Antibody substitutions against large ribosomal subunit protein uL30m

The target is large ribosomal subunit protein uL30m: MSFFRITLHRSAIGLPTRTRSVLQALGLRRRCQTVFHPVSPQFAGMIFKVKELVRVEEVEHALTKTEMQDERRPEPGFYLEKAVPR

The starting antibody Fv, numbered sequentially along each chain, is: VH: QVQLVQSGAEVKKPGASVKVSCKASGYTFSYSFMHWVRQAPGQGLEWMGRIIVLLNLIKYAPRLQDRVTMTRDTSTSTVYMELSSLRSEDTAVYYCARKFYRGGQYYFYWGQGTTVTVSS VL: DVVMTQSPLSLPVTLGQPASISCKSSQSLVDFYGFTMLNWFQQRPGQSPRRLIYEASNRASGVPDRFSGSGSGTDFTLKISRVEAEDVGVYYCMQDLLYPHTFGQGTRLEIK

Computed backbone of the complex, before any changes:
């Protein structure tokens, strides 16, 4: 199973409410925060709506909060949890 | 009804390359996960890879990753699969398939197939 | 790679009778979220494949209710309650949990 690794690299300050709502739904609250979501059409569509604000990679493993701290010092964010059907 | 139209049959020599196109109709092209699957004569199906069209993110089958390239052209709603350094065992029907999610359901449609024959 | 093994490879059936096809995977197909990533495809003679079942037991849109899928973990079954002439073709199971996605070898269904 593959995951989107999504990093917010631009501030959402001053952006429309709709754009900030998509970032919130992805679990991205602060610049430099990284979250993981399963590869799916719904998440691909959400990422596309904010593509100018995020960097996306496809990875084989989602990192836990502890693993993200070891790899880099990320802001708190979304970790592996149950999601909608694929 | 066919929503994916592939390019025509090809005959190639060993060592050459082939580029197969797959044109999708309509609005759903960009939201598609596009897969390529091949079927050698009288044999089963082999998954070759997948492109997430919206994001241009590509995953190749490890066995083929050194020879296959997948690309997209959003202006023409077309994805391409190019296989290089062709061998006789690459003789197959090549299918594109479209996976997408809409209205709470998953869809998976296949193109008509493109026959590629590699012979010396 | 996940190996998918189908049985039988050839299945002659009398019209109107039930048919059953087995598929076994070399490892569990249950994903992180508890979904079973097993699909069944039908390929009629001279045609492209079409999907019959996804997530082990869900019928795809437009698939007649005589087709049903069951199983979990590593053992899966496709059933046709009453075989019709249009059901002739090759049936494949496929896992889409791990890359590369892999197919069973196929089961050829024929009418006696």
């Amino acid at each position: 199973m593959s995951f989107f690794r999504i990093t917010l690299h631009r501030s959402a300050i001053g952006l429309p409410t709709r754009t900030r709502s998509v970032l919130q739904a992805l679990g991205l609250r602060r610049r430099c925060q990284t979250v993981f979501h399963p590869v799916s059409p719904q998440f691909a569509g959400m990422i596309f709506k904010v593509k100018e604000l995020v960097r996306v990679e496809e990875v084989e493993h989602a990192l836990t909060k502890t693993e993200m701290q070891d790899e880099r010092r990320p802001e708190p964010g979304f970790y592996l949890e149950k999601a909608v059907p694929r | 009804q066919v929503q994916l139209v592939q390019s025509g049959a090809e005959v190639k020599k060993p060592g050459a390359s082939v580029k197969v196109s797959c044109k999708a109709s309509g609005y759903t092209f960009s939201y598609s996960f596009m897969h390529w699957v091949r079927q050698a004569p009288g044999q089963g199906l082999e998954w070759m890879g997948r492109i997430i069209v919206l994001l241009n993110l590509i995953k190749y089958a490890p066995r083929l990753q050194d020879r296959v390239t997948m690309t997209r052209d959003t202006s023409t709603s077309t994805v391409y699969m190019e296989l290089s350094s062709l061998r006789s065992e690459d003789t197959a029907v090549y299918y594109c398939a479209r996976k997408f999610y809409r209205g709470g359901q998953y869809y998976f449609y296949w193109g008509q197939g493109t026959t590629v024959t590699v012979s010396s | 790679d996940v190996v998918m093994t189908q049985s039988p490879l050839s299945l002659p059936v009398t019209l109107g009778q039930p048919a059953s096809i087995s598929c076994k995977s070399s490892q569990s197909l249950v994903d992180f979220y508890g979904f079973t990533m097993l699909n069944w495809f039908q390929q009629r003679p001279g045609q492209s494949p079409r999907r019959l079942i996804y997530e082990a037991s869900n019928r795809a849109s437009g698939v007649p209710d005589r087709f049903s899928g069951s199983g979990s973990g590593t053992d899966f079954t496709l059933k046709i309650s009453r075989v019709e002439a249009e059901d002739v073709g090759v049936y494949y199971c496929m896992q889409d949990l791990l890359y590369p996605h892999t197919f069973g070898q196929g089961t050829r269904l024929e009418i006696k």

Nothing here is measured in an assay; all structures and effects on binding are a model's predictions.

1. Is predicted binding preserved, improved, or reduced following light-chain Y33F? Preserved. Without its hydroxyl, this CDR-L1 ring still lies against target P38, E81 and K82. It trades M1 and A83 for V84 and a backbone hydrogen bond to K82, apparently an even exchange. The starting design remains the parent sequence.

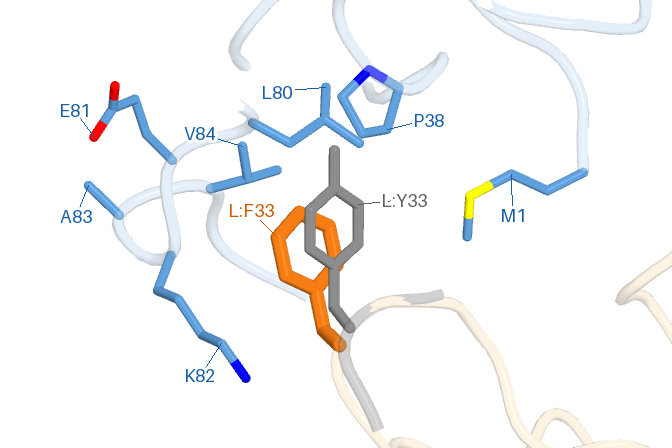
Light-chain Y33F near target P38, E81, K82 and V84, with the old side chain gray, the new one orange and target residues blue. The close-ups each come from a single predicted structure, whose polar contacts are dashed; some don't hold up in repeat predictions, and the text doesn't count them.

2. Would heavy-chain R50H be a step backward for this binder? Yes, predicted binding worsens. The CDR-H2 arginine forms a salt bridge with target E58, whereas histidine cannot be placed reliably. Shorter and mostly uncharged, it probably cannot replace that pairing. R50 stays.

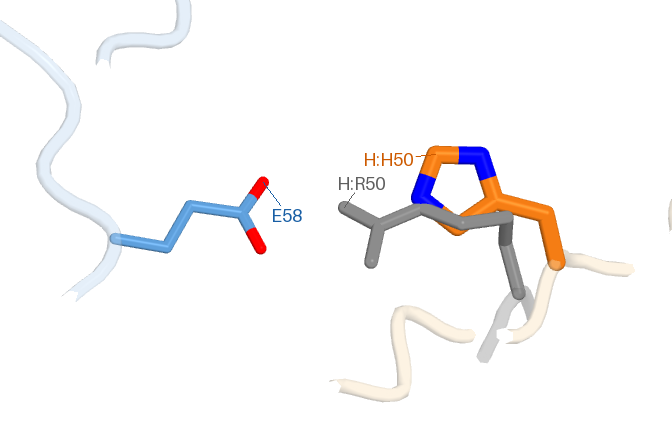
Heavy-chain R50H beside target E58.

3. Which word fits the heavy-chain K99D variant's predicted binding: stronger or weaker? Stronger, by a wide margin. The CDR-H3 lysine has no stable target contact, and aspartate only grazes target P41, so direct contacts do not explain the gain. Elsewhere, heavy-chain S30 and Y31 reach target F48, heavy-chain L55 moves from target A44 and I47 to V56, and light-chain L97 loses a backbone hydrogen bond to target M1. A short acidic side chain may let the loops settle more favorably. K99D enters the parent sequence.

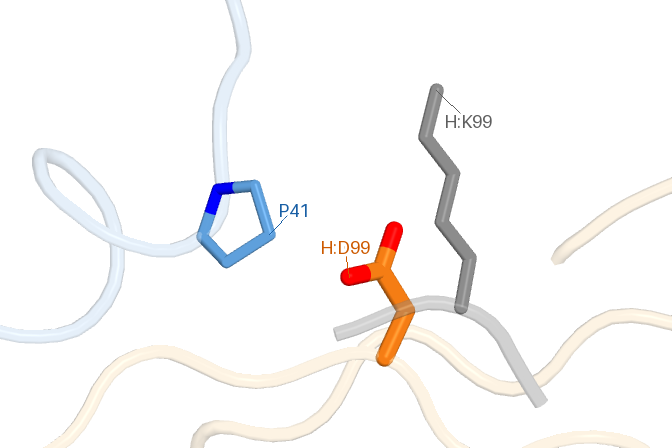
Heavy-chain K99D with target P41.

4. Does light-chain E55W preserve, improve, or reduce modelled binding? It preserves it. In CDR-L2, a salt bridge to target R86 gives way to tryptophan resting against the same arginine. Aromatic rings can interact well with arginine, which may offset the lost charge pair. The parent sequence keeps E55.

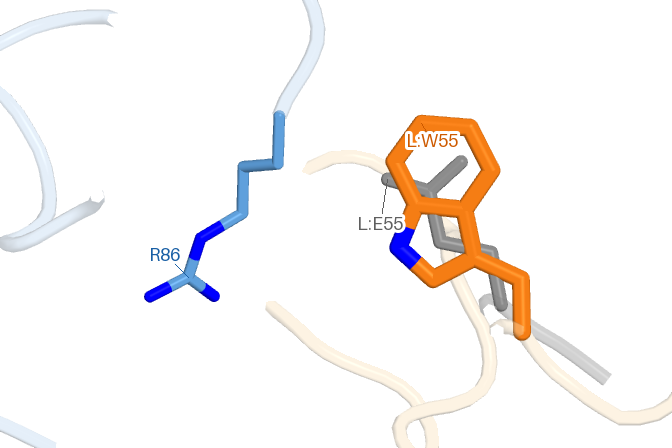
Light-chain E55W next to target R86.

5. Would light-chain L98Y set predicted binding back? No, it is more like standing still. Either CDR-L3 side chain only brushes target M1, so the ring seems to add little. Light-chain E55 gains packing against target R86, while light-chain D31 loses target M1. L98 is retained.

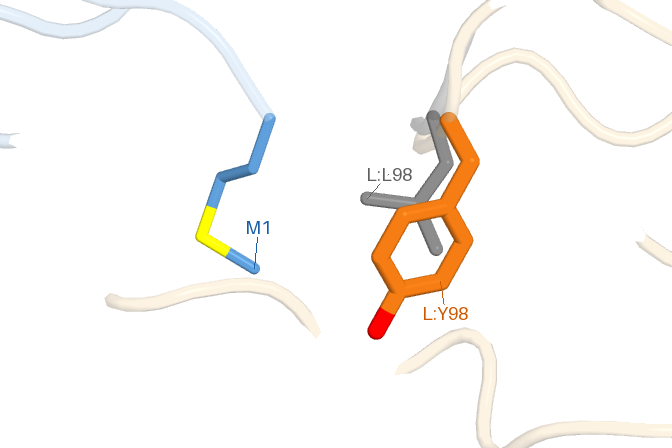
Light-chain L98Y near target M1.

6. Is the heavy-chain Y101R variant's expected binding stronger or weaker? Much weaker. The CDR-H3 tyrosine rests on P41 and Q42 in a target helix, while arginine merely skims these and R86. Heavy-chain S30 and Y31 also lose target F48, and heavy-chain L55 shifts from target V56 to A44, I47 and F48. A flexible, charged side chain seems a poor replacement for the flat ring. Y101 stays.

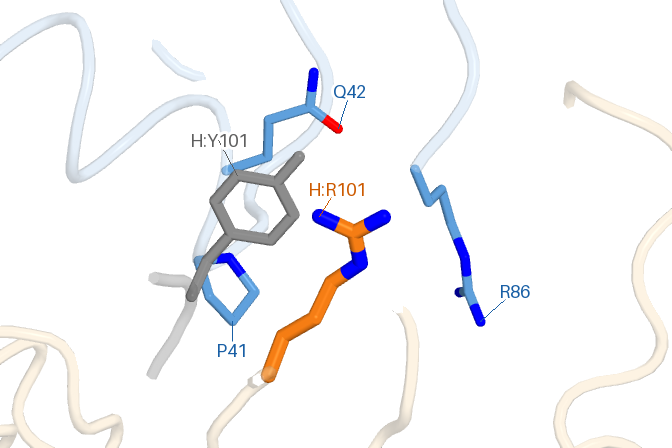
Heavy-chain Y101R with target P41, Q42 and R86.

7. Is computed binding preserved, improved, or reduced following heavy-chain Y101T? Greatly reduced. Threonine's placement is uncertain, but it is probably too short to cover target P41 and Q42 as tyrosine does. Together with the previous step, this suggests a need for a broad ring. The parent sequence is unchanged.

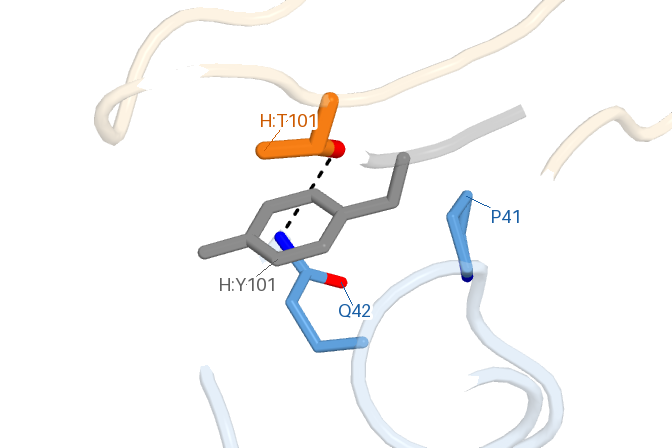
Heavy-chain Y101T beside target P41 and Q42.

8. Would heavy-chain L54I be a step backward? No, predicted binding holds about level. The CDR-H2 leucine touches target I47 and F48; isoleucine keeps only F48, and heavy-chain L57 loses target E58. Similar size and hydrophobicity may explain the tolerance. L54 is kept.

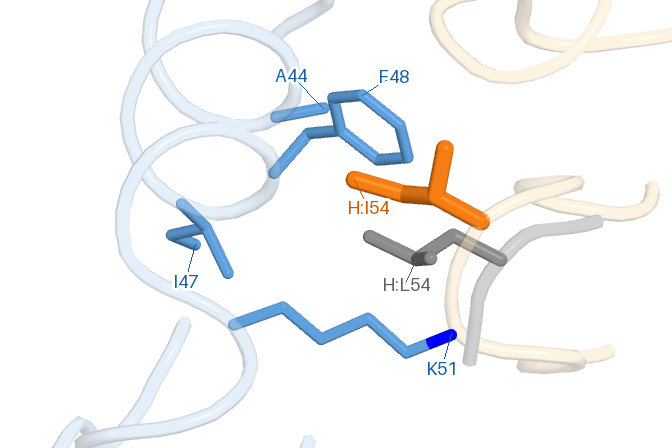
Heavy-chain L54I near target A44, I47, F48 and K51.

9. Which describes the heavy-chain Y106E variant's modelled binding: stronger or weaker? Weaker. This CDR-H3 tyrosine lies against target P41 and Q42 and hydrogen-bonds to Q42 and R86. Glutamate manages only a glancing contact with P41, and light-chain F32 loses target L80. The added charge apparently cannot make up for the missing ring. Y106 stays.

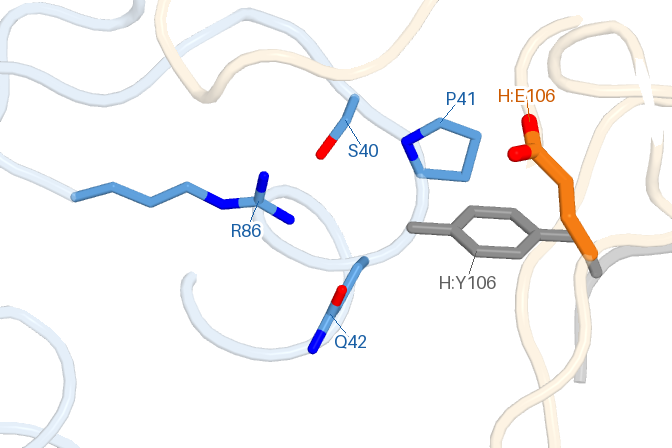
Heavy-chain Y106E with target P41, Q42 and R86.

10. Does heavy-chain Y106F leave predicted binding preserved, improved, or reduced? Preserved. Phenylalanine gives up the hydrogen bonds and the contact with target P41, but sits against target Q42 and R86. Compared with glutamate's result, this suggests that the ring matters more than the hydroxyl. The parent sequence retains tyrosine.

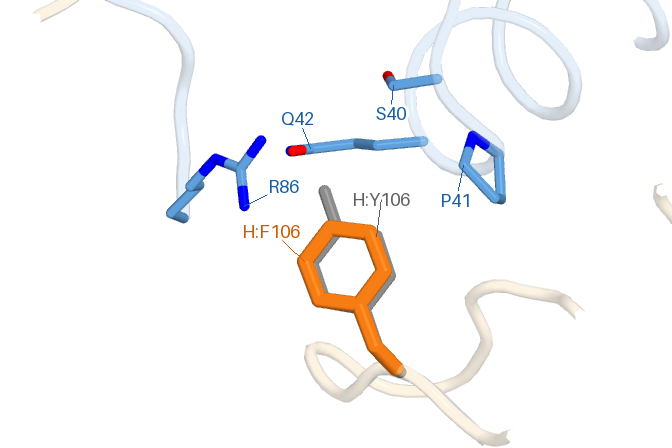
Heavy-chain Y106F beside target P41, Q42 and R86.

11. Would light-chain F32Y be a setback for this binder? No, computed binding hardly moves. The CDR-L1 ring keeps target M1 and exchanges Y79, L80 and K82 for F3 and P38, while light-chain D31 loses target M1. The two arrangements seem comparable, and the substitution is not carried forward.

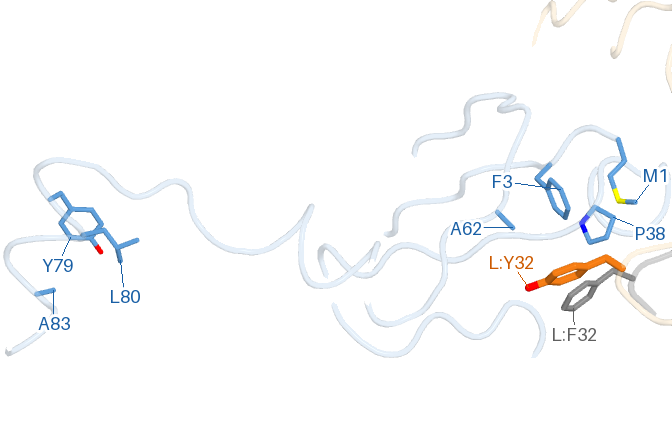
Light-chain F32Y among target M1, F3, P38, Y79 and L80.

12. Is predicted binding stronger or weaker with heavy-chain D99V? Weaker. Both side chains only graze target P41, but with valine, heavy-chain S30 loses target F48, and heavy-chain Y106 loses its packing and hydrogen bond with target Q42. Aspartate outperforms both lysine and valine, perhaps by supporting the surrounding loops. D99 stays.

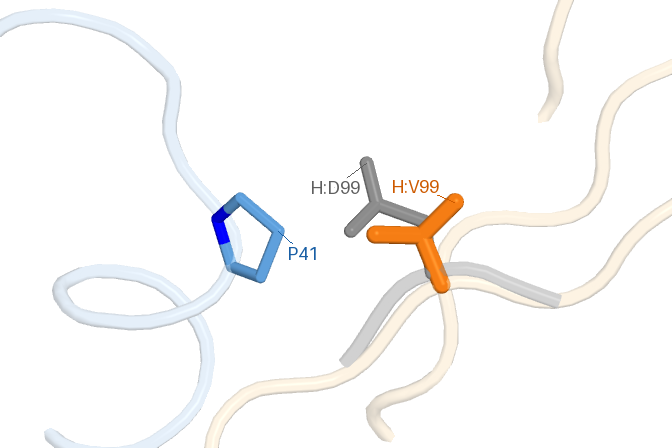
Heavy-chain D99V near target P41.

13. Is modelled binding preserved, improved, or reduced following light-chain F32P? Improved. Proline keeps target M1 and trades Y79, L80 and K82 for F3, while light-chain D31 loses target M1. Tyrosine also reaches M1 and F3 without benefit, so contacts alone do not explain the gain. Proline may instead hold CDR-L1 in a suitable shape by restricting its backbone. F32P joins the parent sequence.

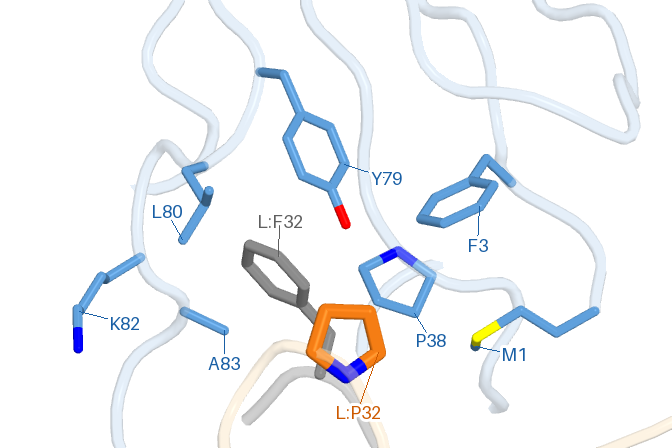
Light-chain F32P with target M1, F3, Y79, L80 and K82.

14. Would heavy-chain L54F be a step backward? No, the prediction is a step forward. Phenylalanine keeps leucine's contacts with target I47 and F48 and extends to K51. Since isoleucine brings no gain, the benefit plausibly comes from a larger ring covering more of the helix. The parent sequence takes on L54F.

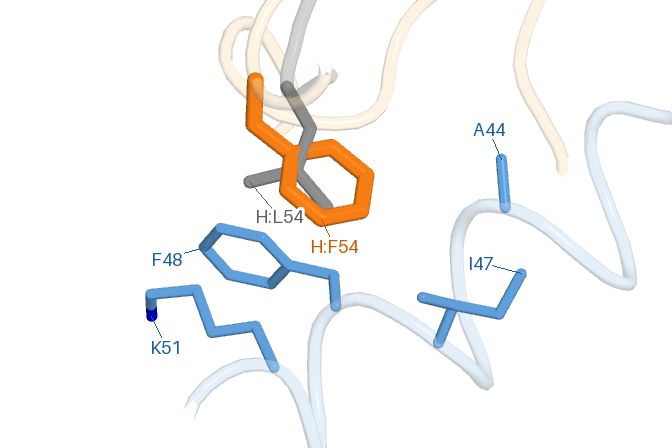
Heavy-chain L54F beside target I47, F48 and K51.

15. Which word suits the heavy-chain F100V variant's expected binding: stronger or weaker? Neither; it is about equal. Both CDR-H3 residues scarcely reach target P41, so this ring seems dispensable. Heavy-chain D99 gains packing with target P41 and light-chain P32 with target F78, while heavy-chain Y106 loses packing with target Q42. F100 stays.

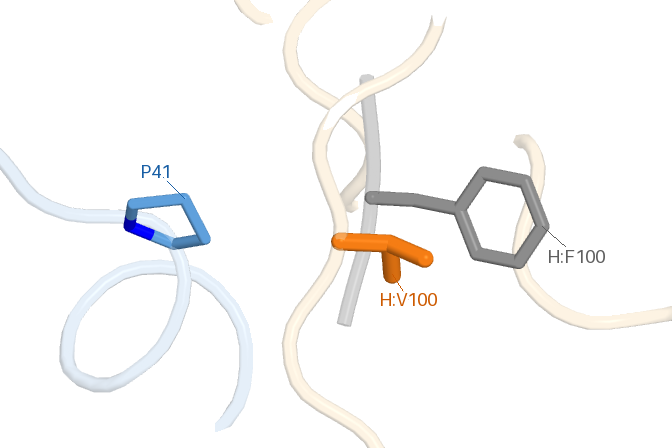
Heavy-chain F100V next to target P41.

16. Does light-chain L97F preserve, improve, or reduce predicted binding? It preserves it. Either CDR-L3 side chain rests against target M1, which light-chain D31 now touches again. Leucine seems to supply enough hydrophobic surface already, and it is retained.

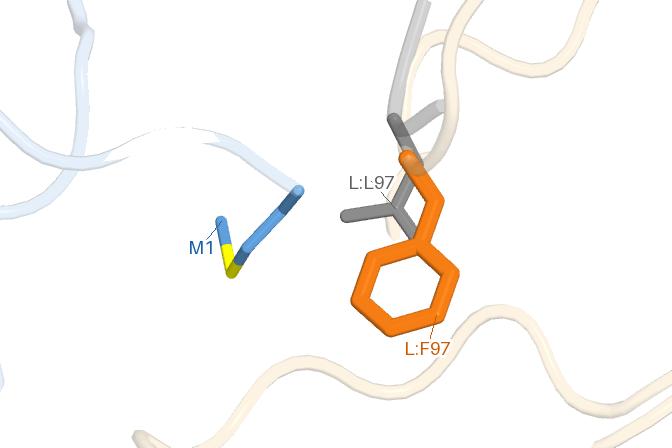
Light-chain L97F with target M1.

17. Would heavy-chain I52W be a step backward for this binder? Yes, modelled binding worsens. The CDR-H2 isoleucine touches target F4, and tryptophan adds A44 and I47; light-chain P32 also gains target P38. However, heavy-chain F54 loses target I47, and heavy-chain L55 and L57 lose target F4. The bulky ring probably crowds out its neighbors. I52 stays.

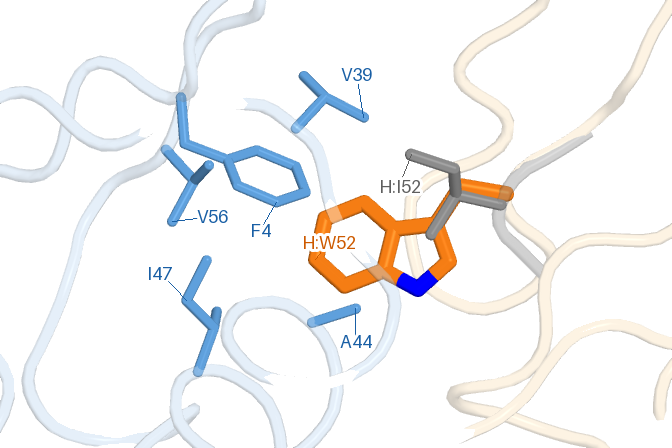
Heavy-chain I52W among target F4, A44 and I47.

The best design carries heavy-chain K99D+L54F and light-chain F32P, and is predicted to bind far better than the start: VH: QVQLVQSGAEVKKPGASVKVSCKASGYTFSYSFMHWVRQAPGQGLEWMGRIIVFLNLIKYAPRLQDRVTMTRDTSTSTVYMELSSLRSEDTAVYYCARDFYRGGQYYFYWGQGTTVTVSS VL: DVVMTQSPLSLPVTLGQPASISCKSSQSLVDPYGFTMLNWFQQRPGQSPRRLIYEASNRASGVPDRFSGSGSGTDFTLKISRVEAEDVGVYYCMQDLLYPHTFGQGTRLEIK

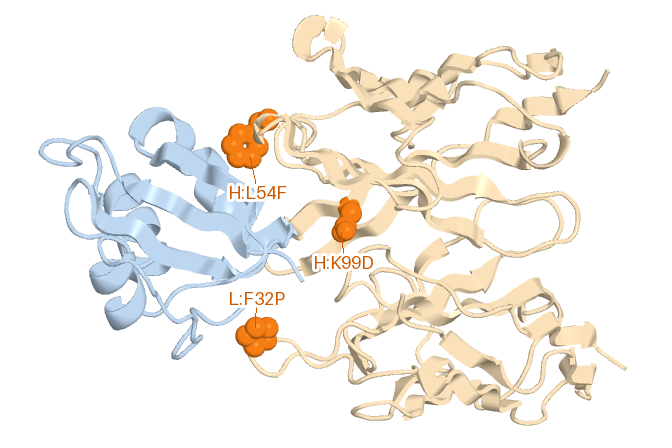
The whole final complex, with the target pale blue, the binder pale orange and the side chains that differ from the start as orange spheres.

Against this target, the predictions favor aromatic side chains along the helical surface from P41 to K51. Heavy-chain Y101 and a ring at heavy-chain 106, either tyrosine or phenylalanine, cover the P41 and Q42 end. Heavy-chain F54 covers target I47, F48 and K51. Around target F4, they favor the moderately sized hydrophobic heavy-chain I52, which appears to leave room for its neighbors L55 and L57.

They also favor heavy-chain R50 opposite target E58, along with aspartate at heavy-chain 99 and proline at light-chain 32, both of which may act through loop shape. Larger aromatics at light-chain 55, 97 and 98 bring no predicted gain. On the heavy chain, the predictions argue against histidine at 50, tryptophan at 52, lysine or valine at 99, and giving up the rings at 101 or 106.